Reading a minibinder's interface with methyltransferase H

The target is ribosomal RNA large subunit methyltransferase H from Campylobacterales: MKIHIFTISKGADSMFLESSKHYLDSIKGFNVSVEVQDIWTKNVAKAQKADSNVARVSYTQAFSKHLDSKSILLDAGGKKYDSINFAKNLEHCLQNGGAKFFIAGAFGFESNLLKAHNCVSLSDLTLSHSLAKIVLLEQIYRAISIINKHPYHK

The starting design is a 65-residue minibinder: SSSRDRRLFREMRDLYRKYARRHPDEGSEEIQNLRTILEIAASSDDRWFARRLMRPGLKYLRKNS

Computed backbone of the complex, before any changes:
């Protein structure tokens, strides 16, 4: 069972590096692999200095080969789940080929992309990309723990 | 449990205030992340989640305060 996390990020955040490794190792103990790909291209870097629409387009372009109909975009306006319902949704994804989560850069996603994909909110607060990543890893770990102790599909 | 979580929150808050005074760049990602963690910890009904999120913040602050 595999989960992919794609982010617009320059890479390792020293503040969360050890915690991220801990979550990844703990999740692997349940036979679920989480792969994190931090994407930072010259196009993204250049677009960050342009207007917000150009930046949002650059994120879509950077994600394009990974996006599919079952992709989950992390967005403040997305659906909020309690822990049990998030675990049920994640279990369904894992039973159907895995899960893909996407974390945009600082300017967020294009509105048309949000309309075309499943959107999930992790918090009412605006999260930096690095904080969103560690919150997501914690939520996945909790969901996998729930699935393995209290299966919701019989 | 409850008293331990409140103690951890107070420690992180106090260390954050010391750190922020020594690093006046409010725009740093570390300052923003630490502040957001404290806001989540203060407002979250999920004490386990709040504690798990505070741990990396506390570790960073203990090393850098």
């Amino acid at each position: 069972m595999k989960i992919h996390i794609f982010t617009i990020s320059k890479g390792a955040d020293s503040m969360f590096l050890e915690s991220s490794k801990h979550y990844l190792d703990s999740i692997k103990g349940f036979n679920v692999s989480v792969e994190v790909q931090d994407i930072w291209t010259k196009n993204v870097a250049k677009a960050q200095k342009a207007d917000s629409n150009v930046a949002r387009v650059s994120y879509t372009q950077a994600f394009s080969k990974h996006l599919d109909s079952k992709s989950i975009l992390l967005d403040a306006g997305g659906k909020k789940y309690d822990s049990i319902n998030f675990a049920k949704n994640l279990e369904h994804c894992l039973q159907n080929g895995g899960a893909k989560f996407f974390i945009a850069g600082a300017f967020g996603f294009e509105s048309n992309l949000l309309k075309a994909h499943n959107c999930v909110s992790l918090s009412d607060l605006t999260l930096s990309h690095s904080l969103a990543k560690i919150v997501l890893l914690e939520q996945i770990y909790r969901a996998i723990s729930i699935i393995n102790k209290h299966p919701y599909h019989k | 449990s409850s008293s331990r979580d409140r103690r951890l929150f107070r420690e992180m808050r106090d260390l954050y205030r010391k750190y922020a005074r020594r690093h006046p760049d409010e725009g740093s990602e570390e300052i923003q992340n630490l502040r957001t963690i404290l806001e989540i910890a203060a407002s979250s009904d999920d004490r386990w989640f709040a504690r798990r999120l505070m741990r990396p913040g506390l570790k960073y602050l203990r090393k850098n305060s």

The site on the target combines a helical stretch around Met15, Phe16 and Glu18, a loop from Leu125 to Ser128, and a helix carrying Ser130, Leu131, Val135, Glu138 and Arg142. The binder meets it with its second and third helices and the loop between them. All structures and outcomes here are computed, with each mutation's effect inferred from a predicted interface rather than measured.

Mutations are made in the binder. Each trial builds on, and is compared with, the best design so far, called the reference, which is initially the starting design.

Trial 1. Does N33Q+Y60Q help or harm predicted binding?

Result: It harms. In helix 2, Gln33 keeps Asn33's hydrogen bonds to target Ser128 and Ser130 but trades contact with Phe16 for Leu131. In helix 3, Gln60 gives up the tyrosine's contact with target Met15. Other contacts shift too, and binder Leu34 also leaves Met15. Poorer coverage of this hydrophobic patch may be the cost, though neither mutation is isolated.

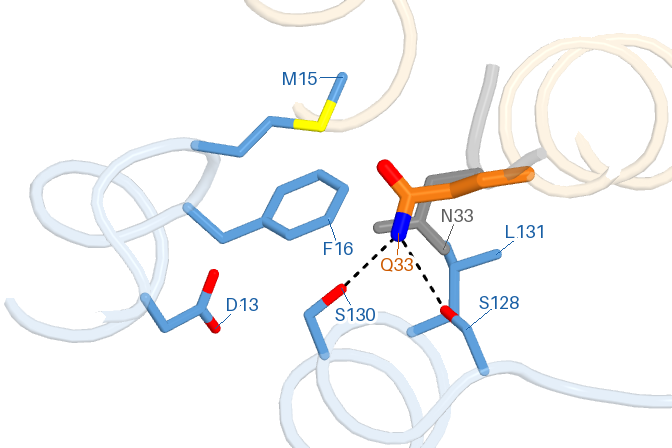
N33Q, with the old side chain gray, the new one orange, and target residues including Phe16, Ser128, Ser130 and Leu131 blue. In every panel, a dashed line is a polar contact in that particular model; the text goes by what most predictions agree on, which may be fewer bonds.

Trial 2. Is predicted binding up, down or flat after I40L?

Result: Flat. Ile40 in helix 2 only grazes target Leu125 and Leu127. Leucine settles against Leu125, and binder Arg52 gains contact with target Glu138, but neither brings a clear benefit. The reference keeps isoleucine.

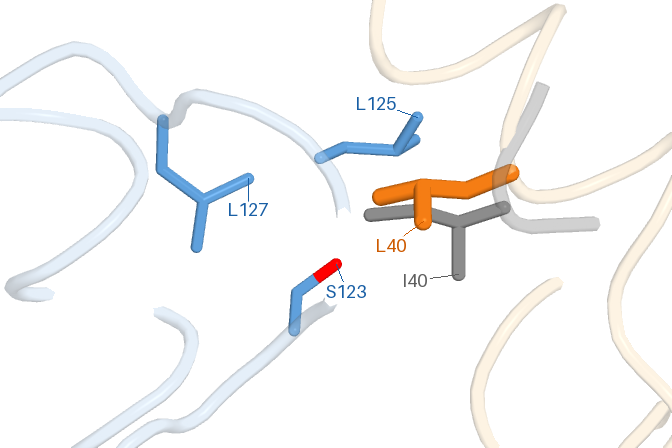
I40L beside target Leu125 and Leu127.

Trial 3. True or false: E29L+E39R changes predicted binding very little.

Result: False; it deteriorates greatly. Both positions lie in helix 2. Leu29 cannot make the glutamate's hydrogen bond to target Ser130, while Arg39, like Glu39, only brushes target Leu125. Binder Leu53 also loses target Val135. A greasy side chain in polar surroundings or the charge reversal could be responsible; the contacts do not settle which.

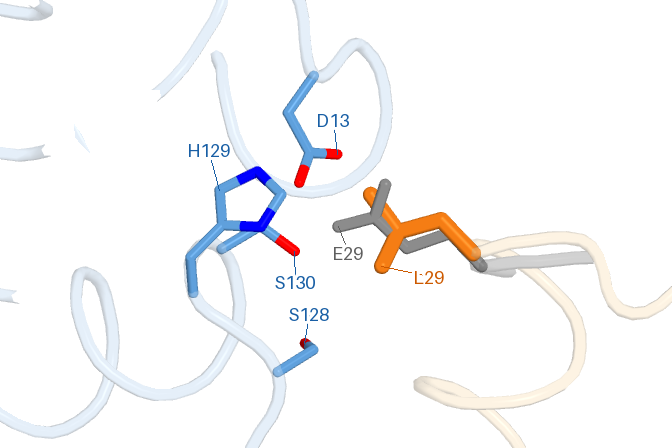
E29L near target Asp13, Ser128, His129 and Ser130.

Trial 4. What is the computed verdict on N33S?

Result: Unfavorable, with weaker binding expected. Serine still touches target Phe16 and hydrogen-bonds to Ser128, but loses Ser130. A new salt bridge from binder Arg52 to target Glu138 does not compensate. Asparagine seems to have the right reach to engage both serines while staying against Phe16, which neither replacement manages.

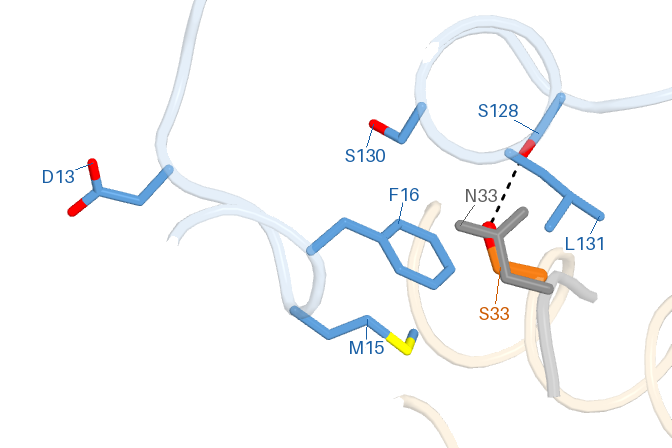
N33S among target Phe16, Ser128 and Ser130.

Trial 5. Would S43T help or hurt the modelled interaction?

Result: Neither, really. This helix 2 position has no lasting target contact as serine or threonine, so the extra methyl group has little to act on. Small contact gains elsewhere make no clear difference, and the starting design remains the reference.

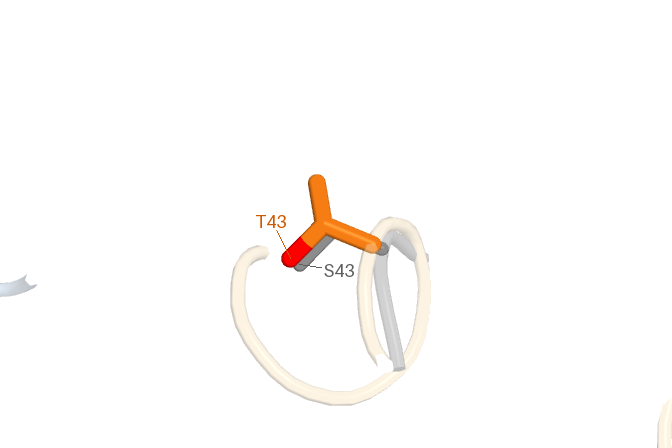
S43T, with no target residue close enough to draw.

Trial 6. True or false: W48L is predicted to make a weaker binder.

Result: False, it is predicted to be stronger. Trp48 in helix 3 lies against target Glu138, Tyr141 and Arg142. Leucine instead touches target Tyr152, and binder Arg52 now rests against that tyrosine and hydrogen-bonds to it. Removing the bulky ring may let this region fit more comfortably. W48L enters the reference.

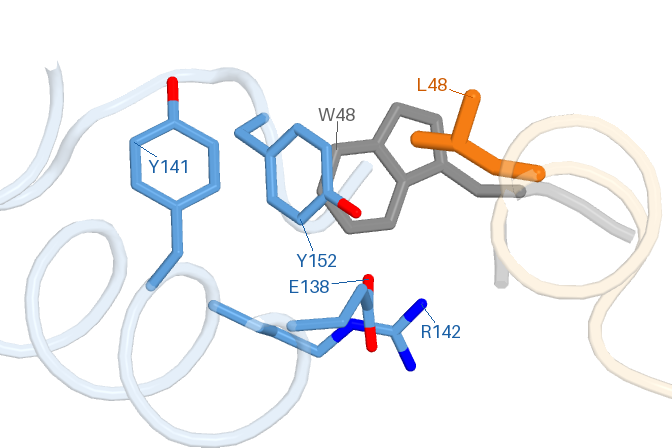
W48L with target Glu138, Tyr141, Arg142 and Tyr152.

Trial 7. Does D46E+L48V help or harm predicted binding?

Result: It harms. Asp46, in the binder's loop, forms a salt bridge with target Arg142. Glutamate has the same charge but is a carbon longer, and only skims Arg142 and Ser83. The shorter Val48 loses target Tyr152. Either loss could matter.

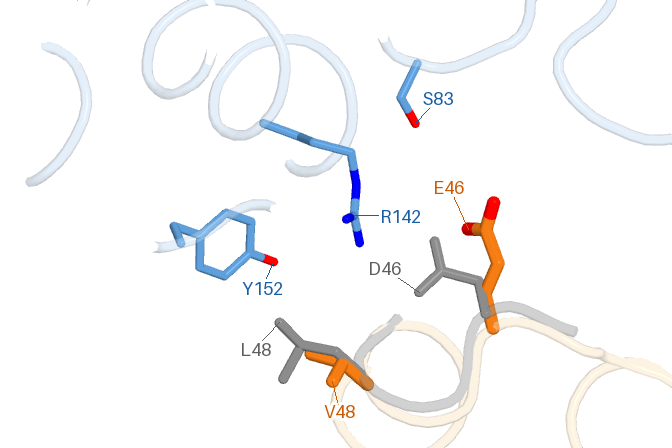
L48V and D46E near target Ser83, Arg142 and Tyr152.

Trial 8. Is predicted binding up, down or flat after D46E+R52M?

Result: Down. Glu46 again fails to hold target Arg142. In helix 3, Met52 gives up the arginine's hydrogen bond and contact with target Tyr152, lying against Tyr23 and Glu138 instead. Two setbacks sharing D46E cast suspicion on it, although it is never tested alone.

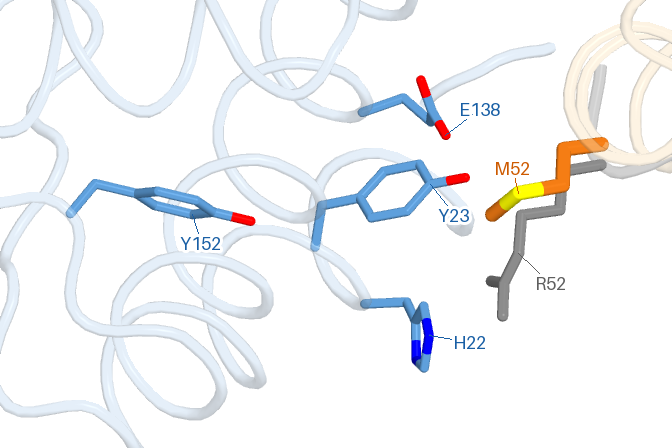
R52M among target His22, Tyr23, Glu138 and Tyr152.

Trial 9. True or false: L34F+F49Y barely changes predicted binding.

Result: False; it deteriorates. Phe34 in helix 2 touches target Met15, as leucine does. In helix 3, Tyr49 keeps target Glu138 but loses the phenylalanine's contact with Val135, and binder Asn33 comes away from target Phe16. Both mutations add bulk, which may disturb the fit, and a hydroxyl group could be a poor match for the nonpolar Val135.

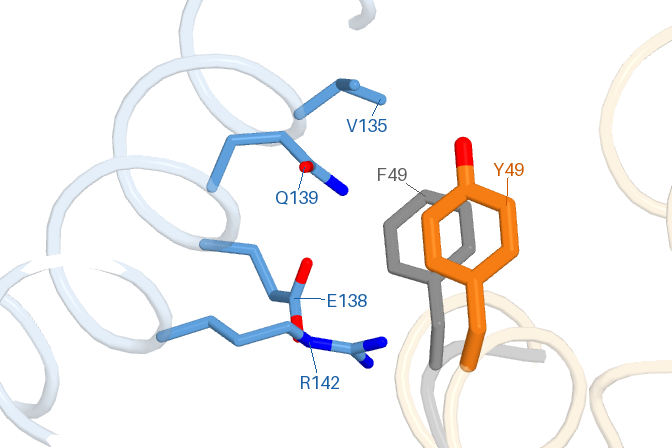
F49Y beside target Val135 and Glu138.

Trial 10. What is the computed verdict on E30L?

Result: Unfavorable, with weaker binding expected. In the reference, Glu30 of helix 2 rests against target Met15. Leucine looks like a natural partner for methionine and keeps that contact, but binder Asn33 loses target Phe16. The branched side chain may nudge the helix out of its best position.

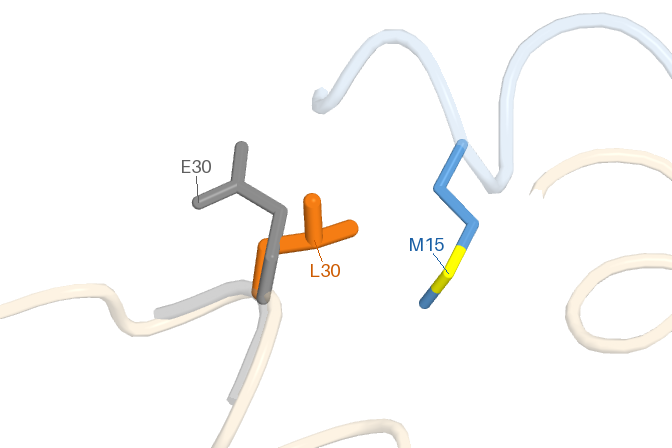
E30L beside target Met15.

Trial 11. Would L34Q+I37T help or hurt the modelled interaction?

Result: It would hurt, severely. In the reference, Leu34 covers target Met15, and Ile37, a turn further along helix 2, covers Phe16 and Leu131. With both made more polar, the binder has no reliable predicted placement, so new contacts cannot be read. The pair probably supplies essential hydrophobic contact, though the individual shares are unknown.

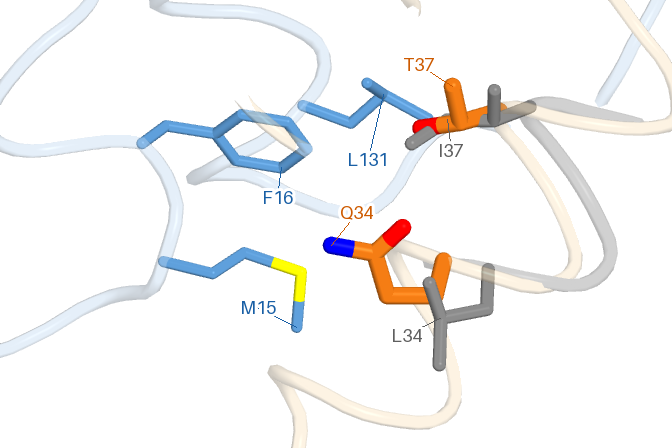
I37T and L34Q with target Met15, Phe16 and Leu131.

Trial 12. True or false: E30F is predicted to make a weaker binder.

Result: True, and much weaker. Phenylalanine still touches target Met15, but binder Asn33 loses target Phe16 and binder Tyr60 loses Met15. Together with E30L, this suggests that hydrophobic bulk at position 30 displaces useful neighboring contacts, and that the larger ring is the more disruptive.

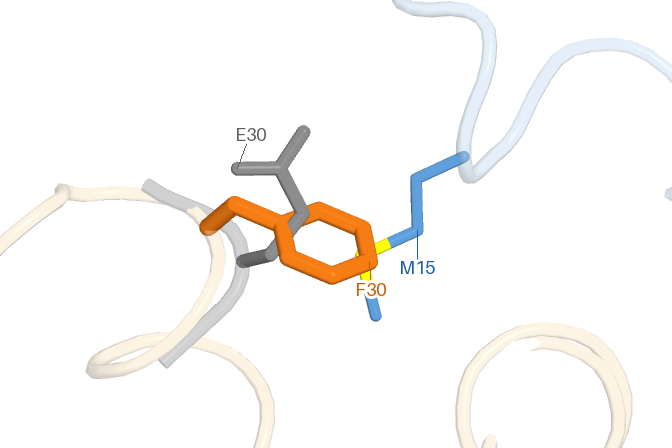
E30F beside target Met15.

Trial 13. Does E30D+L53N help or harm predicted binding?

Result: It harms, badly. The reference has Glu30 against target Met15 and Leu53, in helix 3, against target Leu131 and Val135. After the mutations, the prediction cannot place the binder with confidence. A polar amide facing those nonpolar residues is a plausible cause, but shortening residue 30 may contribute.

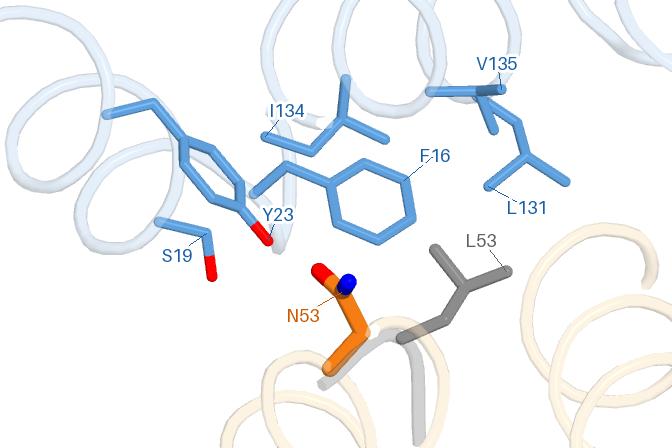
L53N with target residues including Phe16, Leu131, Ile134 and Val135.

Trial 14. Is predicted binding up, down or flat after A20Q+P56I?

Result: Up. Position 20, in helix 1, makes no sustained target contact before or after. In helix 3, Pro56 touches only target Phe16, whereas isoleucine also reaches Ser19, Tyr23 and Ile134. Replacing proline also restores a backbone hydrogen-bond donor, which may steady the helix. The contacts point to P56I, but it is not isolated, and both mutations join the reference.

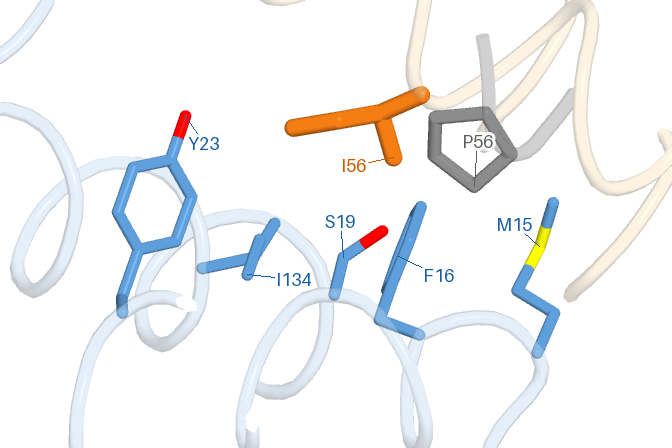
P56I among target Phe16, Ser19, Tyr23 and Ile134.

Trial 15. True or false: E29P+L48V changes predicted binding very little.

Result: True. Pro29 gives up the hydrogen bond to target Ser130, while Val48 this time retains target Tyr152. That hydrogen bond therefore looks dispensable here, and its loss alone is an unlikely explanation for trial 3. Valine's being tolerated also adds to the suspicion of D46E in trial 7, though the reference has since changed. Neither mutation is kept.

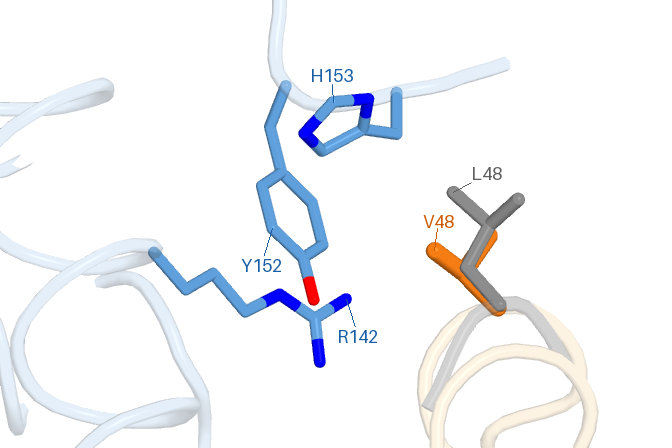
L48V near target Arg142, Tyr152 and His153.

Trial 16. What is the computed verdict on F49L?

Result: Favorable, with stronger binding expected. Leucine keeps the phenylalanine's contacts with target Val135 and Glu138. Binder Leu53 gains target Leu131 as binder Ile37 loses it; binder Ile56 also loses target Tyr23, and binder Lys63 its salt bridge to target Glu18. These exchanges do not clearly explain the gain, but a smaller nonpolar side chain may seat helix 3 better. F49L is carried forward.

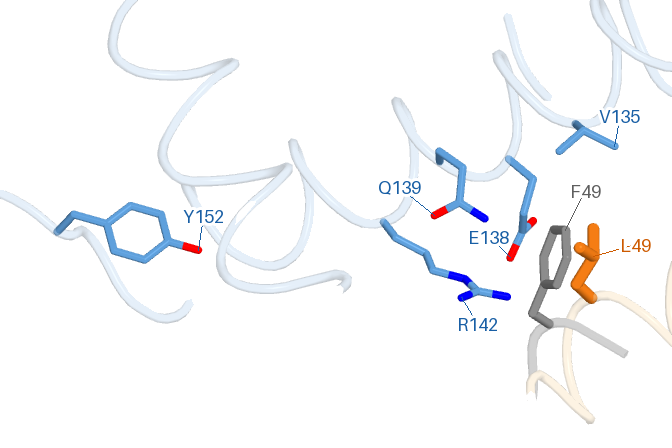
F49L with target Val135, Glu138, Gln139 and Arg142.

Trial 17. Would K59E help or hurt the modelled interaction?

Result: Neither, really. Lys59 in helix 3 forms a salt bridge with target Glu18, and glutamate puts two negative charges close together instead. The contacts do not explain why this costs so little; perhaps water screens the pair. Lysine stays.

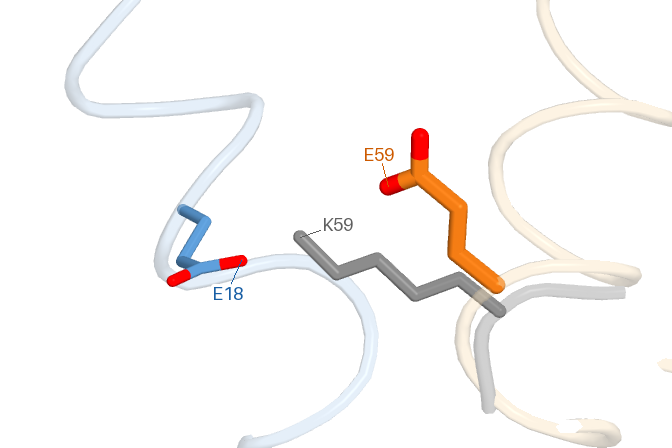
K59E beside target Glu18.

Trial 18. True or false: A42R+L48E is predicted to make a weaker binder.

Result: False; predicted binding hardly shifts. Position 42 in helix 2 has no stable target contact as alanine or arginine. Leu48 by now only grazes target Glu138 and Arg142, and glutamate does the same, so the position seems permissive. Binder Glu39 gains target Leu125 while binder Leu53 loses target Leu131. The reference is unchanged.

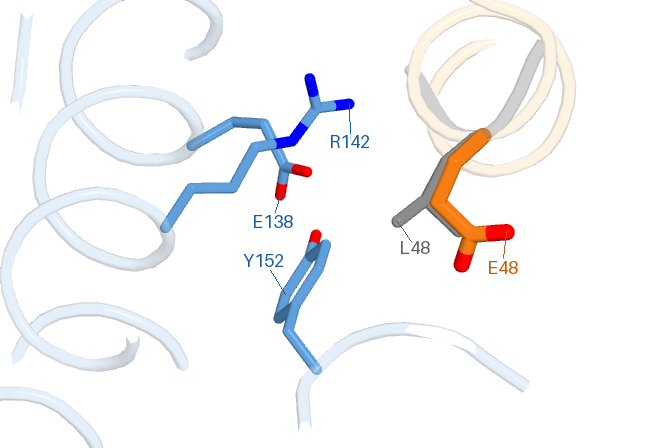
L48E near target Glu138, Arg142 and Tyr152.

The best design overall comes from trial 16 and carries A20Q+W48L+F49L+P56I. Its interface is confidently modelled, and its predicted binding is far better than the starting design's.

Its sequence is: SSSRDRRLFREMRDLYRKYQRRHPDEGSEEIQNLRTILEIAASSDDRLLARRLMRIGLKYLRKNS

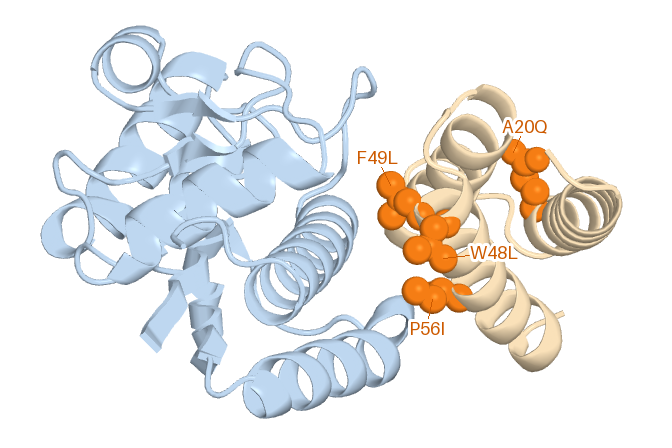
The final complex, with the target pale blue, the binder pale orange, and side chains that differ from the start as orange spheres.

For this target, the predictions favor well-fitted aliphatic side chains over the hydrophobic surface. Binder Leu34, Ile37 and Ile56, joined by Tyr60, cover target Met15 and Phe16, while binder Leu49 and Leu53 meet target Val135 and Leu131. Polar replacements at 34, 37 and 53 accompany large predicted losses, though only in paired mutations. Bigger is not necessarily better: leucine is preferred to tryptophan at 48 and to phenylalanine at 49.

Among the binder's polar residues, the predictions favor asparagine at 33 for target Ser128 and Ser130, aspartate at 46 for target Arg142, and glutamate at 30, where hydrophobic bulk is best avoided. Arg52, which ends up salt-bridged to target Glu138, is worth keeping on less direct evidence. Binder positions 40, 42, 43 and 59 tolerate the changes tried, so the predictions favor attention to the hydrophobic fit and to the length of the polar side chains beside it.